The target was a fucose-specific lectin from the fungal family Orbiliaceae, possibly a single domain of it. Its site lay across strands and loops, where nonpolar side chains sat among many acidic ones.

Target sequence: MDFTWQDLVDYLQALSGAIPEESPSIHLLYEEDNLLIEKLWFRSKLLKQFLITPDVRTDTPALYLLNDETRLVFFVDTEDVLRGGRYDPDEQDWVLELDGEGDITIPQNSKLSGCFTPEGQIVFFQNESGLLQGIEIQDSTWELLHPTPAKPVEGTRHLVIRTANENLYLFYIGRDKYIHYLVKVPETGEWQDNVLNSPILEKTIVNFMVIPDEDMKFETQILTTDSLIGIDKVGVLTEFGKVAEGKFTPISGKECVIETIRLVKKGVKAIAGKAVKDKKT

Starting binder, a 93-residue minibinder: SLLKELRKVFVEIVKKMRREDYEPIFEKLGKKAEEIVERIIKSGDKEAIERALKRAKRFKKNSKLVARFGVPEENLKRTIRLFEYLIERLEKA

Backbone model:
Amino acid sequence: MDFTWQDLVDYLQALSGAIPEESPSIHLLYEEDNLLIEKLWFRSKLLKQFLITPDVRTDTPALYLLNDETRLVFFVDTEDVLRGGRYDPDEQDWVLELDGEGDITIPQNSKLSGCFTPEGQIVFFQNESGLLQGIEIQDSTWELLHPTPAKPVEGTRHLVIRTANENLYLFYIGRDKYIHYLVKVPETGEWQDNVLNSPILEKTIVNFMVIPDEDMKFETQILTTDSLIGIDKVGVLTEFGKVAEGKFTPISGKECVIETIRLVKKGVKAIAGKAVKDKKT
Amino acid sequence: SLLKELRKVFVEIVKKMRREDYEPIFEKLGKKAEEIVERIIKSGDKEAIERALKRAKRFKKNSKLVARFGVPEENLKRTIRLFEYLIERLEKA
Repeated sequence: MDFTWQDLVDYLQALSGAIPEESPSIHLLYEEDNLLIEKLWFRSKLLKQFLITPDVRTDTPALYLLNDETRLVFFVDTEDVLRGGRYDPDEQDWVLELDGEGDITIPQNSKLSGCFTPEGQIVFFQNESGLLQGIEIQDSTWELLHPTPAKPVEGTRHLVIRTANENLYLFYIGRDKYIHYLVKVPETGEWQDNVLNSPILEKTIVNFMVIPDEDMKFETQILTTDSLIGIDKVGVLTEFGKVAEGKFTPISGKECVIETIRLVKKGVKAIAGKAVKDKKT
Repeated sequence: SLLKELRKVFVEIVKKMRREDYEPIFEKLGKKAEEIVERIIKSGDKEAIERALKRAKRFKKNSKLVARFGVPEENLKRTIRLFEYLIERLEKA
């Protein structure tokens, strides 16, 4: 199977889906003609599709959060306003509720990331000033947080990882062209900015994924304008392949590409929580 | 706001079109949509009227696209007629 550069970009962006822990299937979000659609895939076969909402922005950013009890989506409507929805198994439909004071406008190139918290959820985006900012959500009601001190590039890929000890890590691409992460200090509630330990990357980062470790060390997979690379826990760089004229050519066997895909899927599963229990059996 | 309420009602109308029990749902939500549109028109807020009009046109289009998800033809027809009515009311405001 050949992967193009666009396939890799789409795959990394489709991390707004979830992989149920007890199934090899995957839930992915799609925007088609301003409709937000959930598609359930088993390998290459579409098993099911569900309309979530008929009112999303073309190329909406999206966030899919899944744990044992809760199935949530966040997206941007046709008026650039952040929206959210929860799947209601009793109604067998999505309930679209996200309330707060006023509307949160999401710029055209901003992305979404987030995770579950003990009280609900936290969602991050770039605001109209380009700063990374978040909302805390409890019972479908949000409270706007102060902007973080991050200095991100416009349109940065960003992602949130919450560790087993409740530390919250927000990864982003800094204006200095390095991958950074903010960690929230539990005692003060203040963000501490860190630069991810990596060799200097002289190429533009298009997308990335982070795989957490128990030791607060992170493996990363990075898509640049011409290559897919990995950086391991100790900062050692490995090139997995090159992108030229829209095509991805793996270096040295297919196993590197397969392992990269598996690591990204594992990261999505860890971020989205465990699996939707198989309620259909 | 009235525009926020209108959007929520429009979304529900379109999402619920595929249900077999749509008729009572449509009667309730359609009446609510008409009431909200009337309040927007009476407000005299030209910006709100224009935004409501653009939204009604968008949801009319989206209703047709949603039909591919197994929507009964009668449910689609009555929904389209509602949006056409609301569009006409808003254009004359």

All structures and outcomes here were computed by a prediction model, not measured. The binder met the site with helices 1 and 3. Each round edited the parent sequence, meaning the best design up to that point.

Round 1 made p.Leu65Ala in helix 3, where the leucine had rested against the target's Asp33. Computed binding went up, and the edit was carried forward. Ala65 touched the target's Leu35 instead, so a small side chain probably fitted better beside the acidic loop.

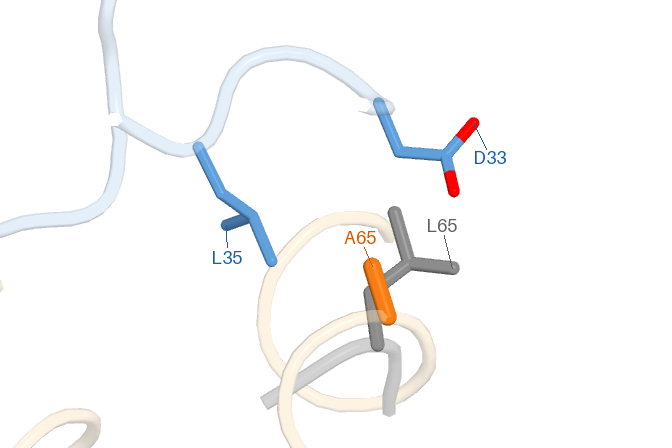
The p.Leu65Ala edit near target Asp33 and Leu35, with the old side chain gray, the new one orange and target residues blue. These views use one predicted model apiece and draw its polar contacts as dashes; the text follows the consensus of the predictions, so the two can differ.

Round 2 tried p.Arg55Tyr+p.Arg58Lys in helix 3. The binder's Arg55 had formed a salt bridge with target Glu79, and Arg58 had leaned on target Thr78. The variant was a poorer predicted binder. Lys58 kept the threonine contact, but Tyr55 merely lay against Glu79, making the lost charge pair a plausible cause.

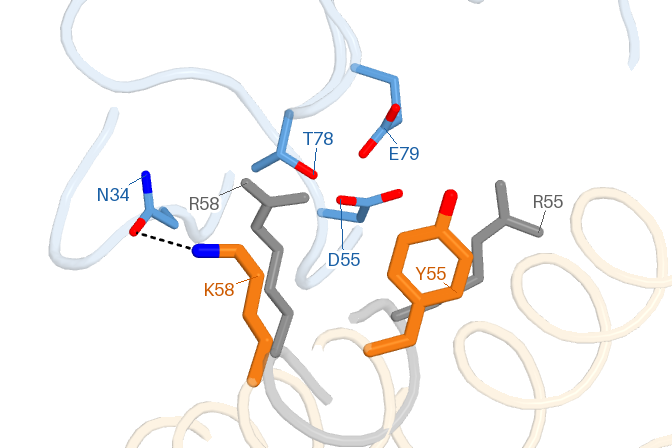
The p.Arg55Tyr+p.Arg58Lys edits with target Asn34, Asp55, Thr78 and Glu79.

Round 3 combined p.Arg58Ile+p.Ala65Leu, at binder positions touching target Thr78 and Leu35, respectively. Predicted affinity decreased sharply. Ile58 still met Thr78, while Leu65 returned to Asp33. Undoing the earlier gain probably contributed, and removing a positive charge near acidic loops may have added to the loss.

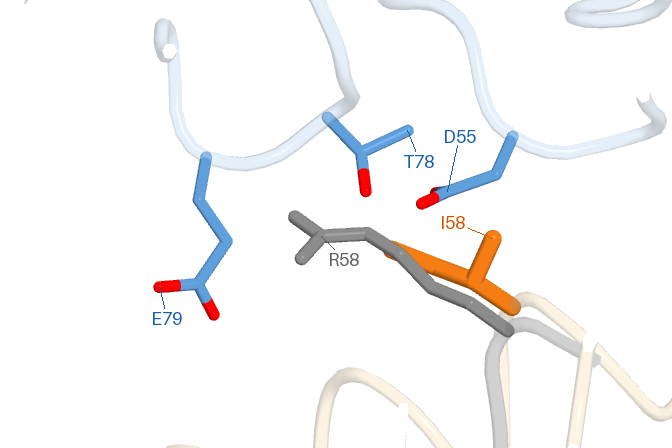
The p.Arg58Ile edit with target Asp55, Thr78 and Glu79.

In round 4, p.Arg55His+p.Asn62Asp replaced the binder's partner for target Glu79 and an asparagine resting on target Pro54. The pair was predicted to impair binding. His55 offered Glu79 a hydrogen bond in place of the salt bridge, and Asp62 stayed on Pro54. Both edits made the binder less positive, which probably suited this acidic surface poorly.

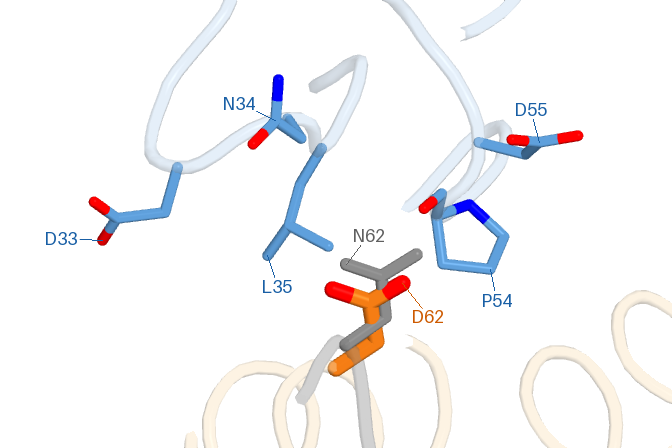
The p.Asn62Asp edit with target Asp33, Asn34, Leu35, Pro54 and Asp55.

Round 5 tested p.Arg68Phe, at a helix 3 arginine paired with the target's Glu32. Computed binding went down. Phe68 found no lasting partner, and the binder's neighboring Phe69 lost touch with target Leu51. A ring apparently could not replace a long, charged side chain here.

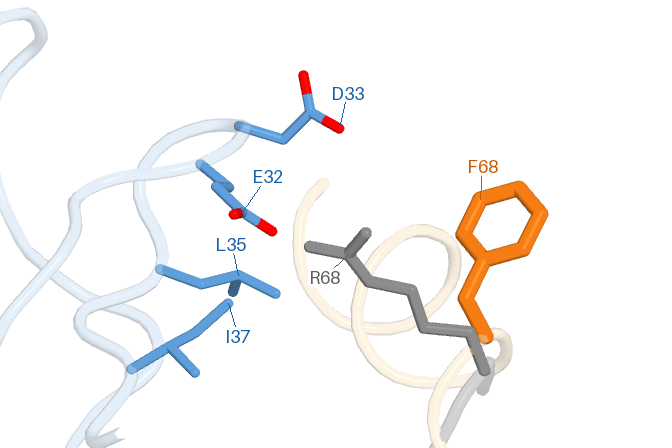
The p.Arg68Phe edit with target Glu32, Asp33, Leu35 and Ile37.

Round 6 introduced p.Arg7His+p.Arg55Glu. Arg7, in helix 1, had bridged to target Asp55 and Asp77 while lying against the like-charged target Arg83; binder Arg55 had paired with Glu79. The result was less likely to bind, by the model. His7 hydrogen-bonded to target Asp55, while the binder's new Glu55 faced Glu79, and binder Arg51 lost its bridge to that glutamate. Repulsion between the acids was a likely contributor.

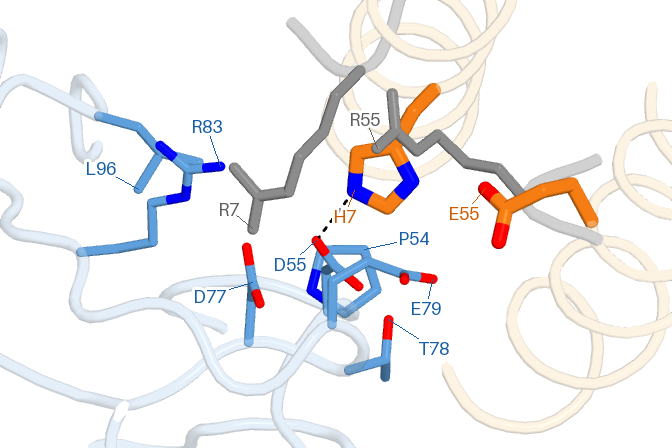
The p.Arg7His+p.Arg55Glu edits with target residues including Asp55, Asp77, Glu79 and Arg83.

Round 7 took p.Arg58Lys alone, at the arginine touching target Thr78. Predicted affinity was essentially unchanged, and the parent sequence stayed. Lysine preserved both contact and charge, which pointed to p.Arg55Tyr as the costly edit in round 2.

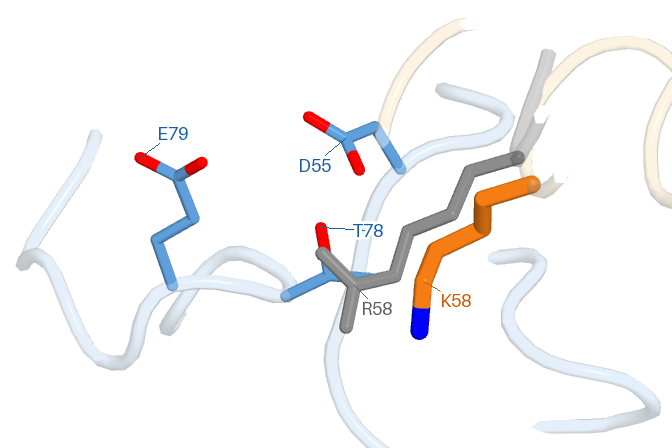
The p.Arg58Lys edit with target Asp55, Thr78 and Glu79.

Round 8 made p.Phe59Leu in helix 3, where the ring had lain against the target's Asp55. Computed binding held about level, and the edit was not kept. Leu59 only grazed target Pro54 and Asp55, suggesting that the ring's contact contributed little.

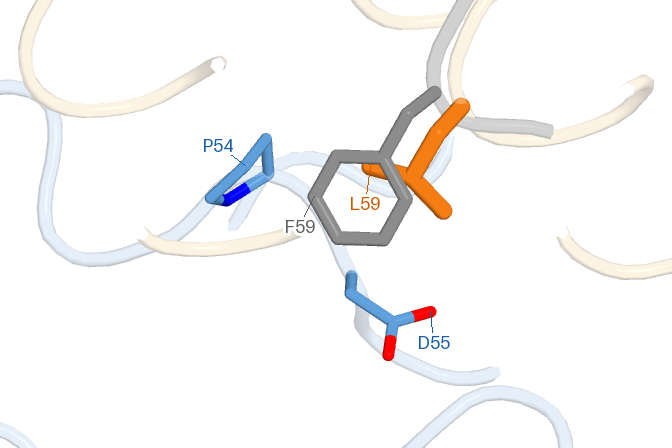
The p.Phe59Leu edit with target Pro54 and Asp55.

Round 9 applied p.Lys4Leu+p.Arg7Gln to helix 1. Lys4 had just brushed target Asp99, and Arg7 had bridged to target Asp55 and Asp77. Predicted affinity decreased. Leu4 scarcely reached target Arg83, while Gln7 hydrogen-bonded to it and to both of Arg7's former acid partners. Losing two positive charges may have mattered, but the edits' shares could not be separated.

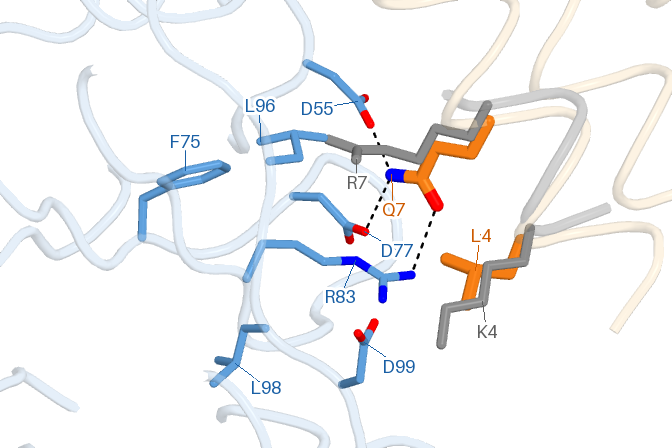
The p.Lys4Leu+p.Arg7Gln edits with target residues including Asp55, Asp77, Arg83 and Asp99.

Round 10 paired p.Phe59Leu+p.Phe69Ala. The binder's Phe59 had touched target Asp55, and Phe69, further along helix 3, had covered target Ile37, Gln49 and Leu51. This design was a poorer predicted binder. Leu59 settled on target Pro54, Ala69 made no stable contact, and binder Arg68 switched from target Glu32 to Asp33. Since p.Phe59Leu alone had been neutral, uncovering the largely nonpolar strand patch was the probable cause.

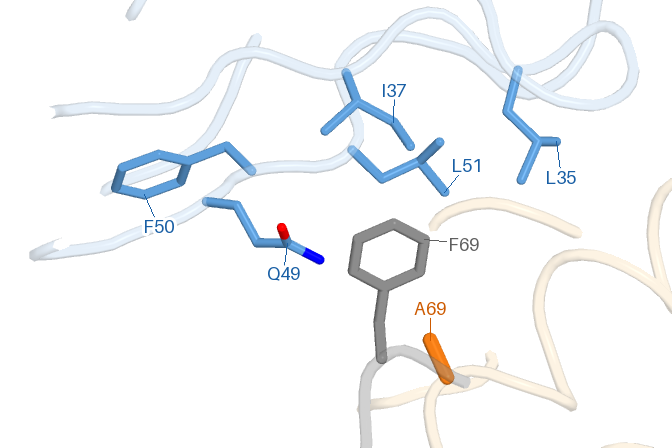
The p.Phe69Ala edit with target Leu35, Ile37, Gln49, Phe50 and Leu51.

In round 11, p.Arg7Ser shortened the side chain that reached target Asp55, Asp77 and Arg83. The design was about as likely to bind, by the model, and was not adopted. Ser7 had no persistent partner, but binder Lys4 gained a salt bridge to target Asp103. That bridge, or relief of repulsion from Arg83, may have compensated. The loss of Arg7's bridges alone therefore seemed insufficient to explain rounds 6 and 9.

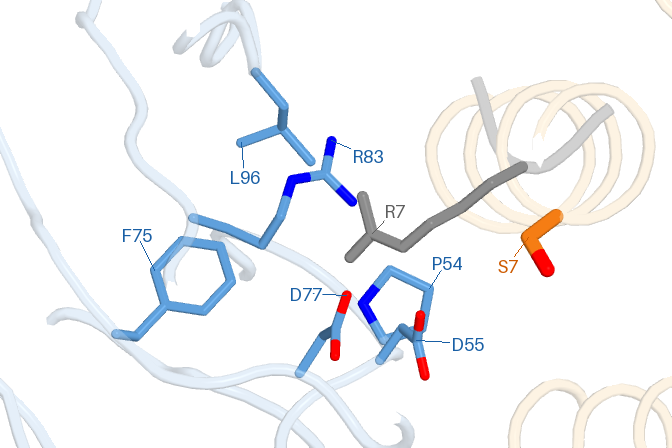
The p.Arg7Ser edit with target residues including Asp55, Asp77 and Arg83.

Round 12 brought p.Arg18Leu+p.Asn62Tyr. Arg18, in helix 1, had lacked a regular target partner, and Asn62 had rested on target Pro54. Computed binding went up, and both edits entered the parent sequence. Leu18 reached target Leu51, while Tyr62 spread across target Asn34, Pro54 and Asp55 and hydrogen-bonded to the aspartate. Binder Lys4 and Lys16 also gained bridges to target Asp103 and Asp93. Broader surface coverage probably helped, though neither edit was tested alone.

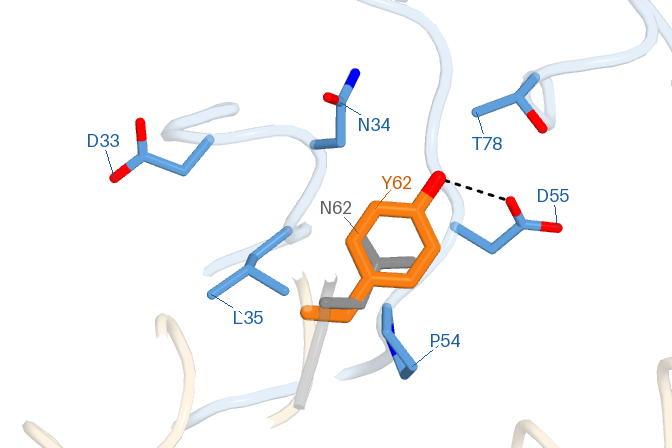
The p.Asn62Tyr edit with target residues including Asn34, Pro54 and Asp55.

Round 13 tried p.Phe59Trp+p.Tyr62Arg, changing two binder rings that touched target Asp55, the tyrosine also covering Asn34 and Pro54. Predicted affinity fell steeply. Trp59 lay on Pro54 and Asp55, and Arg62 bridged to that aspartate. However, binder Arg51 and Arg58 lost their bridges to target Glu79 and Asp55, respectively, and binder Lys15 lost its hydrogen bond to the target's Ile52 backbone. The new side chains may have displaced their neighbors, but neither could be singled out.

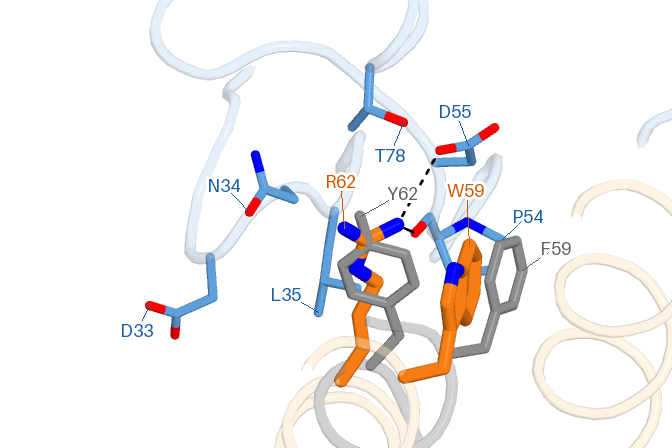
The p.Phe59Trp+p.Tyr62Arg edits with target residues including Asn34, Leu35, Pro54 and Asp55.

Round 14 made p.Arg19Met in a binder loop. The arginine had paired with target Glu91 in the starting design but had no consistent contact in the parent sequence. Computed binding stayed much the same, and the edit was dropped. Met19 also stayed clear of the target, presumably explaining the indifference.

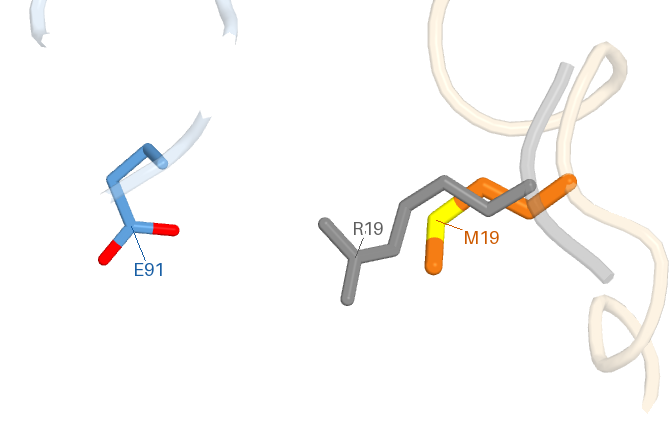
The p.Arg19Met edit with target Glu91.

The best design overall came from round 12 and carried p.Arg18Leu+p.Asn62Tyr+p.Leu65Ala. It was a far better predicted binder than the start, with a confidently modelled interface.

Final sequence: SLLKELRKVFVEIVKKMLREDYEPIFEKLGKKAEEIVERIIKSGDKEAIERALKRAKRFKKYSKAVARFGVPEENLKRTIRLFEYLIERLEKA

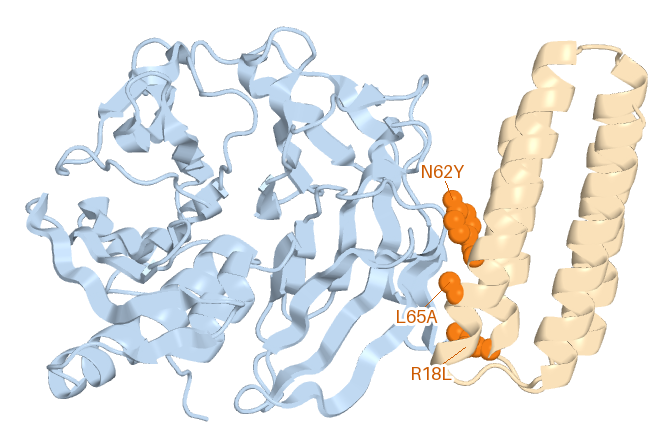
The final complex, with the target pale blue, the binder pale orange and side chains differing from the start as orange spheres.

The predictions favored nonpolar cover for the target's Leu35, Ile37, Leu51 and Pro54: a large ring at binder position 69, a small residue at 65 and, as a pair, Leu18 and Tyr62. Binder Val14, Val66 and Lys15 also contacted this area but were never varied.

Around that patch, the predictions favored positive side chains facing target acids, notably binder Arg68 at Glu32 and binder Arg55 at Glu79, with arginine or lysine at 58. Binder position 7 tolerated serine, 19 methionine and 59 leucine. The changes to avoid were shrinking Phe69, removing the charge at 68 or 55, restoring leucine at 65, adding acids opposite the acidic loops, and combining Trp59 with Arg62.